# Reading substitutions in a minibinder against a Barwin domain

The target is a Barwin domain-containing protein from *Tremella mesenterica*: MELEKRIIHRGIGRFYIPGLGACGYQNGPKDYVVGIYASKFIEDRGGNCGQKVRITNVANGKTVVATTVDECQTCALDGLDISPPAFEAINDDRIGDGTLEIDWSFLPK

The starting design is an 84-residue minibinder: SPNKEERKKLGNDELIVVLKQMLKEDKATIKKAPKRIQKLAAKLEKGTITPGQFDFLIKVIQSYIAMIQSSKDVKEELKQALAQ

Computed backbone of the complex, before any changes:
Amino acid sequence: MELEKRIIHRGIGRFYIPGLGACGYQNGPKDYVVGIYASKFIEDRGGNCGQKVRITNVANGKTVVATTVDECQTCALDGLDISPPAFEAINDDRIGDGTLEIDWSFLPK
Amino acid sequence: SPNKEERKKLGNDELIVVLKQMLKEDKATIKKAPKRIQKLAAKLEKGTITPGQFDFLIKVIQSYIAMIQSSKDVKEELKQALAQ
Repeated sequence: MELEKRIIHRGIGRFYIPGLGACGYQNGPKDYVVGIYASKFIEDRGGNCGQKVRITNVANGKTVVATTVDECQTCALDGLDISPPAFEAINDDRIGDGTLEIDWSFLPK
Repeated sequence: SPNKEERKKLGNDELIVVLKQMLKEDKATIKKAPKRIQKLAAKLEKGTITPGQFDFLIKVIQSYIAMIQSSKDVKEELKQALAQ
């Protein structure tokens, strides 16, 4: 069995309030969930739905795990929408505009 | 804290313990909301706030509103579990 290379995405994480997402799940403000940038979601045909991601805030090294549940249609390349508890777990409030520079990767299924 | 699917797998006694803990955590988080909102809003007083900073303040407030609404559902779930 061949292990797939782990790709590290470098992008912008944004604070968002989840709801009914593109994966068909209903999520709320206490869930640790993300939406991934649209071109990745479309390319994989939602194949990442339910897959966990590890997210690191570049500025402080703090890390959180969250579940892929949505497509972020307005994210830049490699961007994530990050639910409130996941965002706050790694937030340093440096800028205070609801964005963080992040490294992130999918975890194995 | 466990989501709805994870809670469905619990026995009733364990569910009651979890729901009570979830409500305790909700109360603690909501109690902190005024100070967190005040810190974010302080940037507005300087007259140099960016549109993104203002948008974030609004989203934070909206997340507390959503949490209050979600906590009402948890209270109802606890009421149902206690009645069994």

The target site combines nonpolar side chains (F15, I17, P29, P84), the charges of K30 and E88, and a loop spanning D93 to G98. Binder helices 2 and 3 face it. Every structure and outcome here is computed, and none is measured. Each variant is made from and compared with the working design, the best so far.

## A28K/S63Y

Binder A28 makes no steady target contact, while S63 in helix 3 touches target F15, I17 and P84. What do lysine and tyrosine do here?

Prediction: The variant is predicted to bind more tightly and becomes the working design. Y63 keeps the serine's partners and adds target P29, while K28 stays unengaged. The ring probably fills this nonpolar patch better, though neither substitution is tested alone.

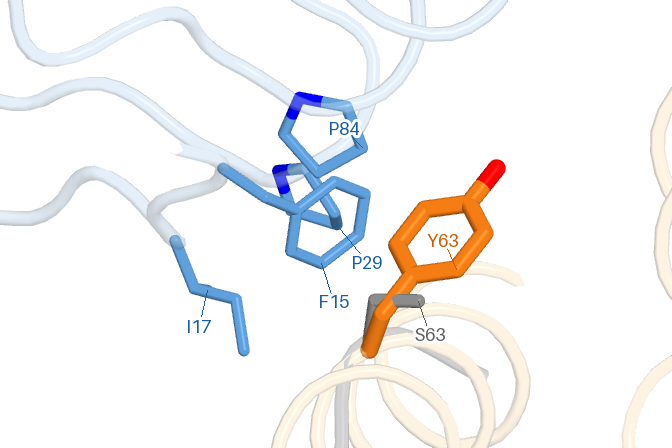
S63Y, with the old side chain gray, the new one orange, and target F15, I17, P29 and P84 blue. The close-ups each come from a single predicted structure, whose polar contacts are dashed; only those that persist from model to model count as bonds in the text.

## R36K/S70Q

Binder R36 in helix 2 forms a salt bridge with target E88, and S70 in helix 3 grazes target P29 and K30. How does this pair fare?

Prediction: Modelled binding is about the same, so the working design stands. K36 keeps the bridge, which may explain its tolerance, and Q70 rests against target P29 and K30.

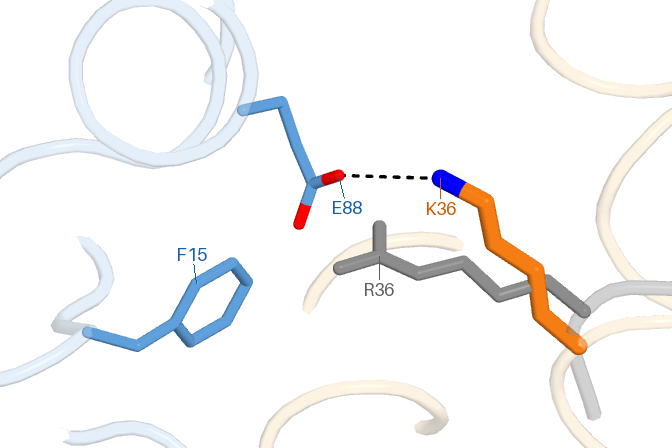
R36K beside target F15 and E88.

## K59A/M67I

In helix 3, K59 lies against target F15, and M67 against target P29 and K30. What follows from shortening both?

Prediction: This variant is predicted to bind more weakly and is dropped. Both new residues keep the same partners, so the contacts do not explain the loss.

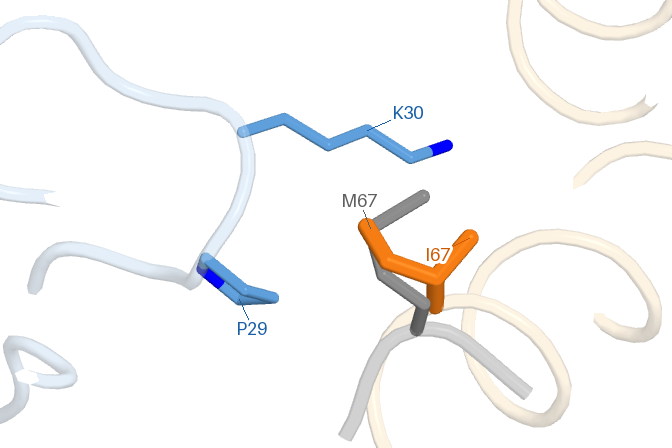
M67I with target P29 and K30.

## G52A/F56R/K59Y

Along helix 3, G52 brushes target D97, F56 covers target F15 and G96 to G98, and K59 meets target F15. What happens when all three change?

Prediction: Far weaker binding is predicted, and nothing is kept. The pose shifts and A52 has no steady partner. R56 hydrogen-bonds to the target's G96 and D97 backbone but leaves F15, while Y59 spans target F15 to I17. Losing the ring at 56 is a plausible cause.

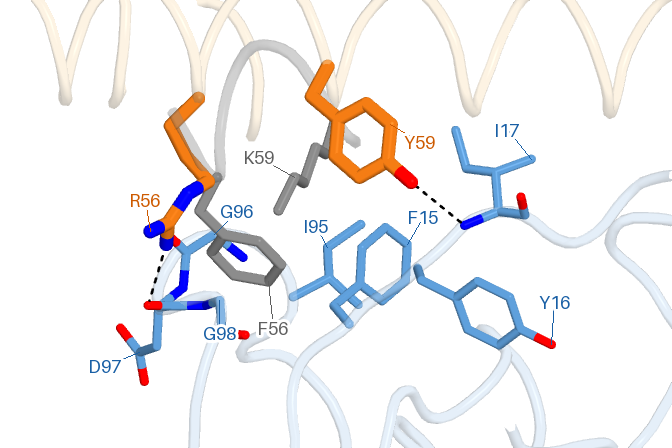
F56R/K59Y among target F15 to I17 and I95 to G98.

## K59Y/S70H

Binder K59 touches target F15, and S70 skims target P29 and K30. How do rings suit these positions?

Prediction: The pair is predicted to bind more tightly and is carried forward. In a shifted pose, Y59 spans target F15 to I17 and hydrogen-bonds to the I17 backbone, and H70 settles against target P29 and K30. Binder R36 also bonds to the target's D93 backbone. Any of these may contribute.

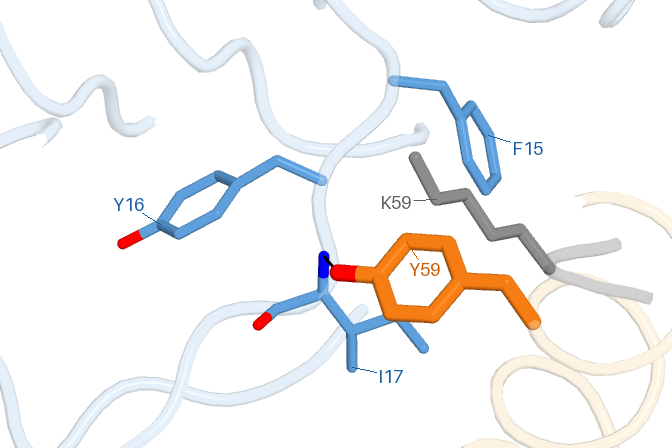
K59Y with target F15, Y16 and I17.

## F56V/A66G

Binder F56 now touches target F15, I95, D97 and G98, while A66 in helix 3 grazes target I17 and P29. What does trimming both do?

Prediction: The variant is predicted to bind far more weakly and is discarded. It has no reliable pose from which to read contacts. Valine may be too small to replace the ring, and glycine may loosen the helix.

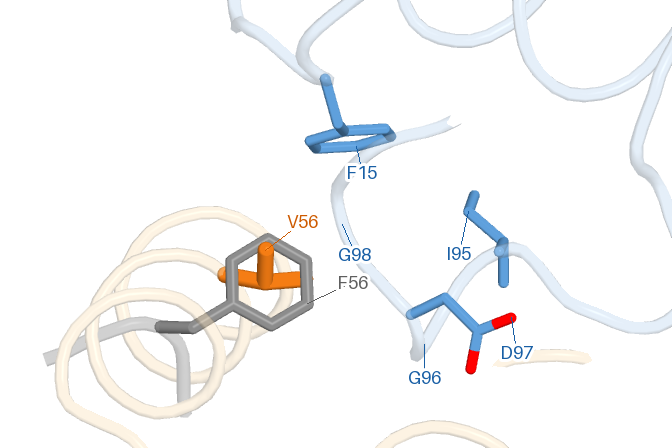
F56V with target F15 and I95 to G98.

## K32S/R36N

In helix 2, K32 brushes target E88 and D93, while R36 engages target E88, I95 and the D93 backbone. What if both become short and neutral?

Prediction: Computed binding is far weaker, so the working design stays. S32 makes no steady contact and N36 only skims target R94 and I95. Losing the salt bridge to target E88 probably matters, even though binder Y63 now hydrogen-bonds there.

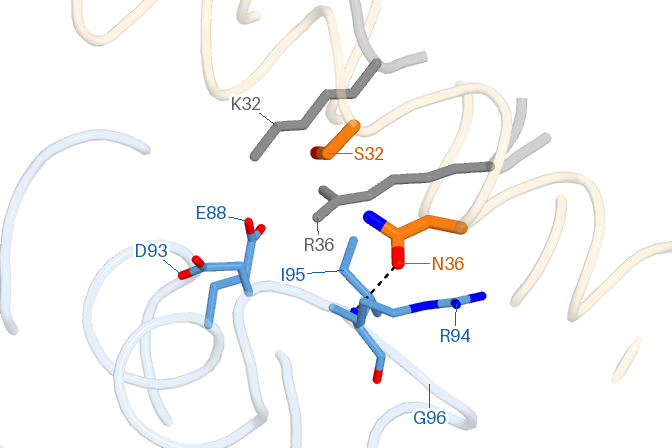
K32S/R36N near target E88 and D93 to G96.

## N3R/K32N/M67A

Binder N3, in a loop, grazes target D31. K32 lightly meets target E88 and D93, and M67 rests on target P29 and K30. What is the combined effect?

Prediction: Binding is predicted to be far weaker, with no dependable pose, and the variant is set aside. Lost methionine packing could be responsible, but the three effects cannot be separated.

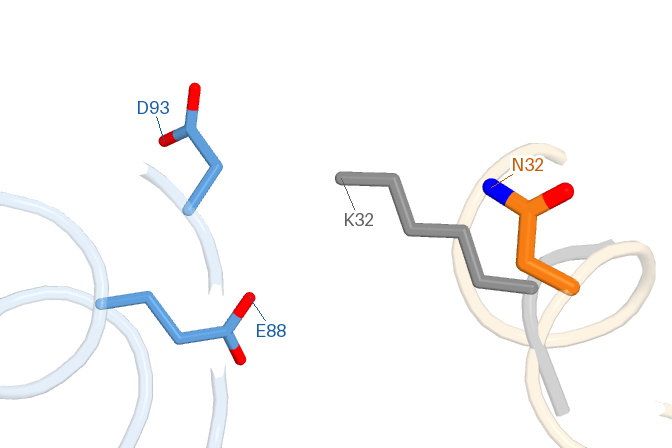
K32N, laid onto the earlier design's pose, with target E88 and D93.

## L23I/H70D

L23 in helix 2 has no steady target partner, while H70 lies against target P29 and K30. How do isoleucine and aspartate compare?

Prediction: The variant is predicted to bind about as tightly and is not adopted. I23 stays unengaged. Binder D70 and D26 form salt bridges with target K30, perhaps offsetting the lost histidine packing and a lost hydrogen bond from binder T29.

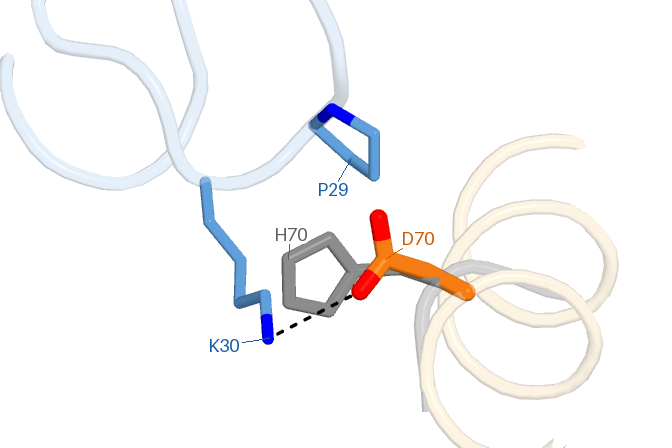
H70D beside target P29 and K30.

## D26E/Y59V/V60Y

D26 in helix 2 skims target K30. In helix 3, Y59 spans target F15 to I17, and V60 touches target I95. What comes of lengthening the acid and swapping the neighbors?

Prediction: Weaker binding is predicted, leaving the working design in place. E26 still only skims target K30, and Y60 meets target F15. V59 gives up target Y16 and the I17 backbone bond, which may be part of the cost.

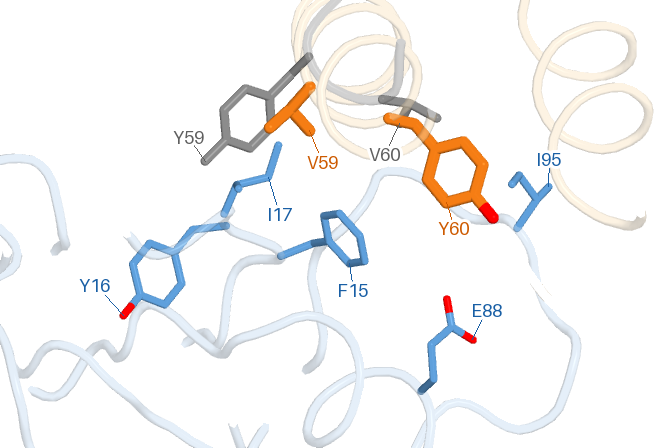
Y59V/V60Y with target F15 to I17, E88 and I95.

## R36D/Y59F/Y63D

Binder R36 pairs with target E88, Y59 bonds to the target's I17 backbone, and Y63 covers target F15, I17, P29, P84 and I95. How do two acids and a phenylalanine fare?

Prediction: This variant is predicted to bind far more weakly, cannot be placed with confidence, and is dropped. D36 might repel target E88, D63 would bring charge to a nonpolar patch, and F59 lacks a hydroxyl for hydrogen bonding.

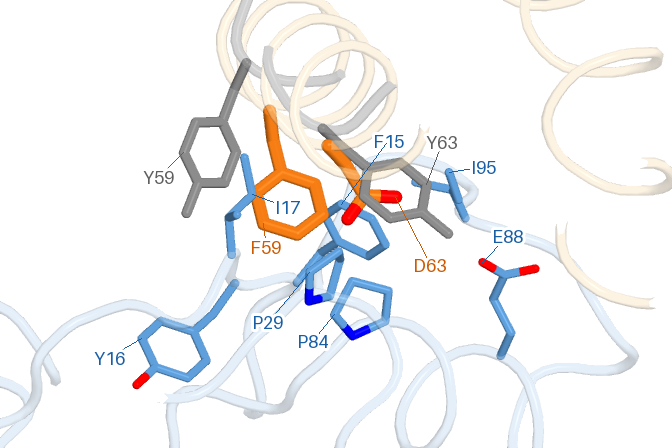
Y59F/Y63D, laid onto the earlier design's pose, with target F15 to I17, P29 and P84.

## A41L/Y59K/H70F

A41 in helix 2 lacks a steady target contact, Y59 spans target F15 to I17, and H70 meets target P29 and K30. What does this trio change?

Prediction: It is predicted to bind more weakly and is not kept. L41 stays unengaged, F70 keeps the histidine's partners, and K59 touches target F15 and I17, bonding to the F15 backbone. Binder R36 loses its hold on target D93 and I95, which may contribute.

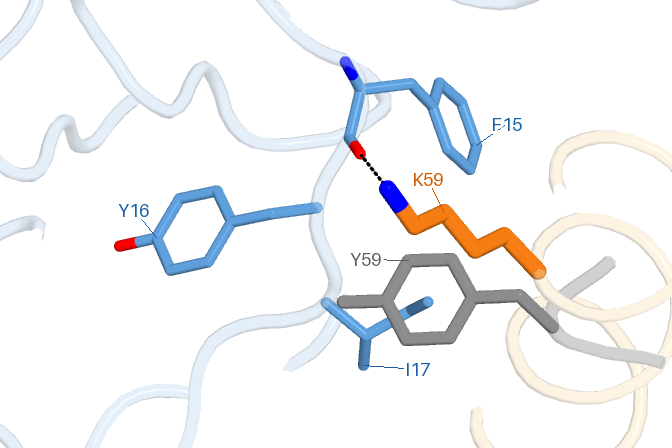
Y59K with target F15, Y16 and I17.

## P34F/Y59K/H70D

P34 in helix 2 has no steady target partner. Y59 again lies along target F15 to I17, and H70 against target P29 and K30. What about this combination?

Prediction: The variant is predicted to bind more tightly and becomes the working design. F34 makes no steady contact, and K59 bonds to the target's F15 backbone despite nearing the like charge of target R14. Binder D70 and D26 pair with target K30, and binder K32 with target E88. Charge matching may help, but Y59K and H70D each appear earlier without a gain. Replacing proline may therefore help indirectly, by altering helix 2.

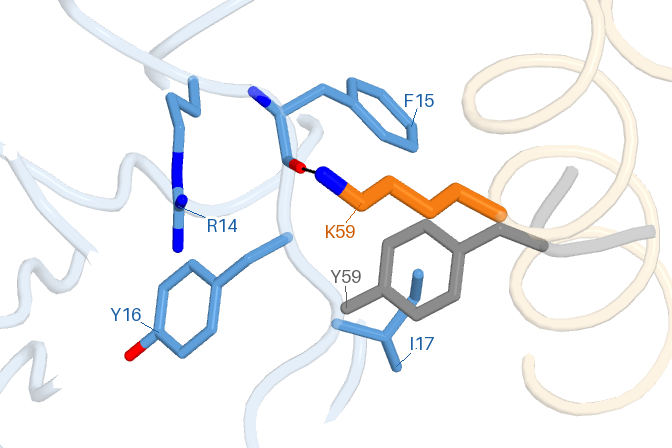
Y59K beside target R14 to I17.

## D26L/R36Q/F56Y

Binder D26 pairs with target K30, R36 holds target E88 and the D93 and R94 backbone, and F56 covers target F15 and G96 to G98. What if two charges go and a hydroxyl arrives?

Prediction: Far weaker binding is expected, so none is retained. L26 disengages and Q36 merely brushes the target loop, while Y56 keeps the ring's partners. Lost salt bridges seem the likeliest cause, though the hydroxyl could also cost something.

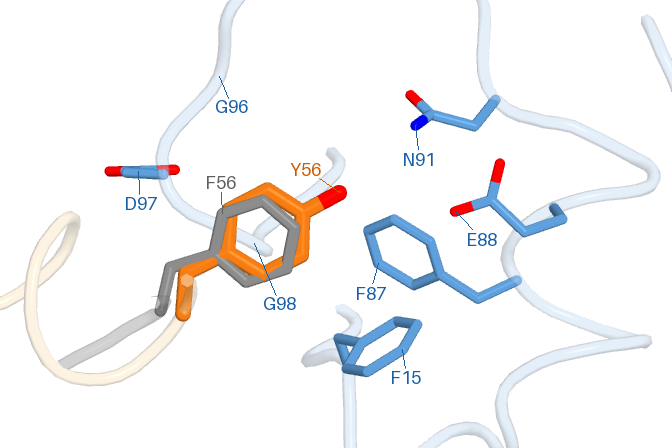
F56Y among target F15, F87, E88, N91 and G96 to G98.

## K32R/R36H/D70H

Binder K32 and R36 pair with target E88, R36 also bonds to the target's loop backbone, and D70 pairs with target K30. How do arginine and two histidines compare?

Prediction: The variant is predicted to bind more weakly and is left behind. R32 keeps its bridge, but H36 only rests on target I95, and H70 on target K30. The lost charge pairs and backbone bonds probably account for the decline.

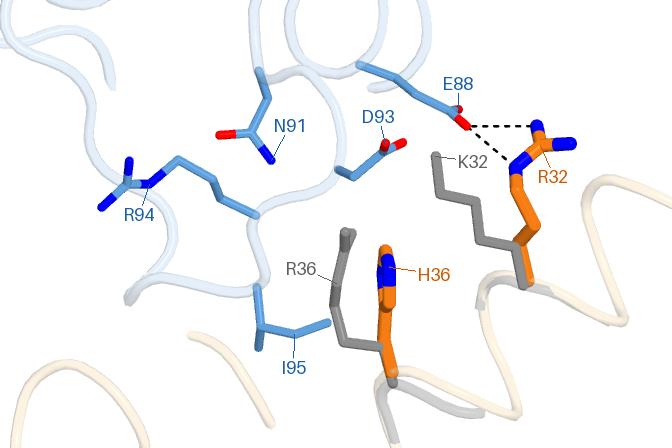
K32R/R36H with target E88, N91 and D93 to I95.

## K39R/G52N/V74I

K39 in helix 2 touches target I95, while G52 and V74 in helix 3 graze target D97 and K30 respectively. What do larger side chains bring?

Prediction: Modelled binding is essentially unchanged, and the working design stands. N52 meets target D97 and I74 has no steady contact. R39 bonds to the backbone of target R94 but approaches its positive charge, so these effects may cancel.

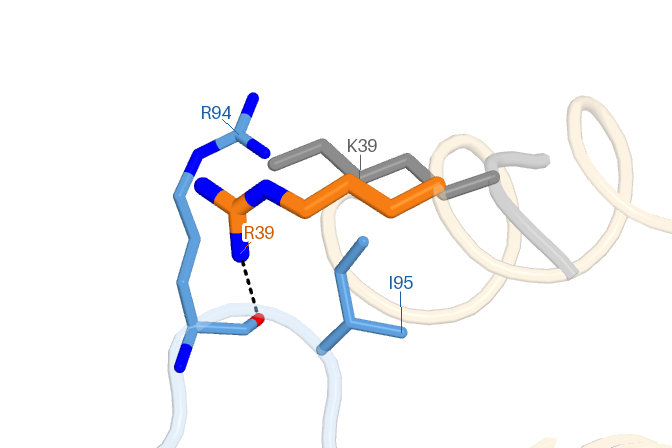
K39R beside target R94 and I95.

## The final design and what the target favors

The best design overall is the P34F/Y59K/H70D variant: SPNKEERKKLGNDELIVVLKQMLKEDKKTIKKAFKRIQKLAAKLEKGTITPGQFDFLIKVIQYYIAMIQDSKDVKEELKQALAQ

Relative to the start it carries A28K/P34F/S63Y/S70D, with position 59 back at lysine. It is predicted to bind far more tightly than the start, through a confidently modelled interface.

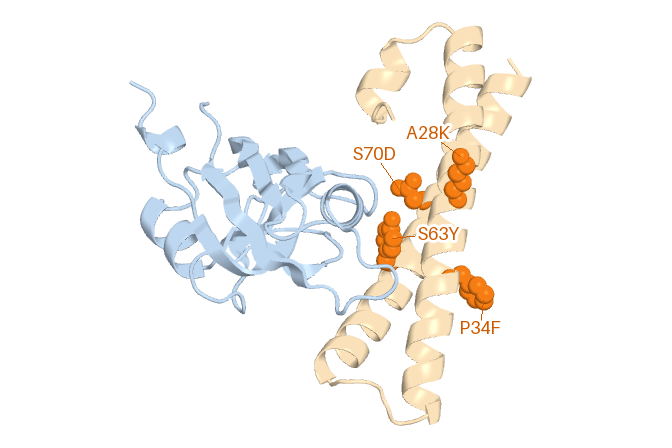
The final complex, with the target pale blue, the binder pale orange, and side chains that differ from the start as orange spheres.

The predictions favor an aromatic center on binder helix 3, with F56 against target F15 and G96 to G98, and Y63 over target F15, I17, P29 and P84. Beside them, they favor methionine at 67 against target P29 and K30. At 59 they favor a long side chain that can hydrogen-bond to the target backbone, either lysine or tyrosine depending on the accompanying substitutions.

Around this center, they favor complementary charges: binder R36 (lysine appears tolerated) and K32 facing target E88, and binder D26 and D70 facing target K30, although position 70 accepts several side chains. They disfavor variants that remove the positive charge at 36, replace the rings at 56 or 63, or shorten 59 or 67. Because every substitution comes with others, these preferences remain inferences from combinations.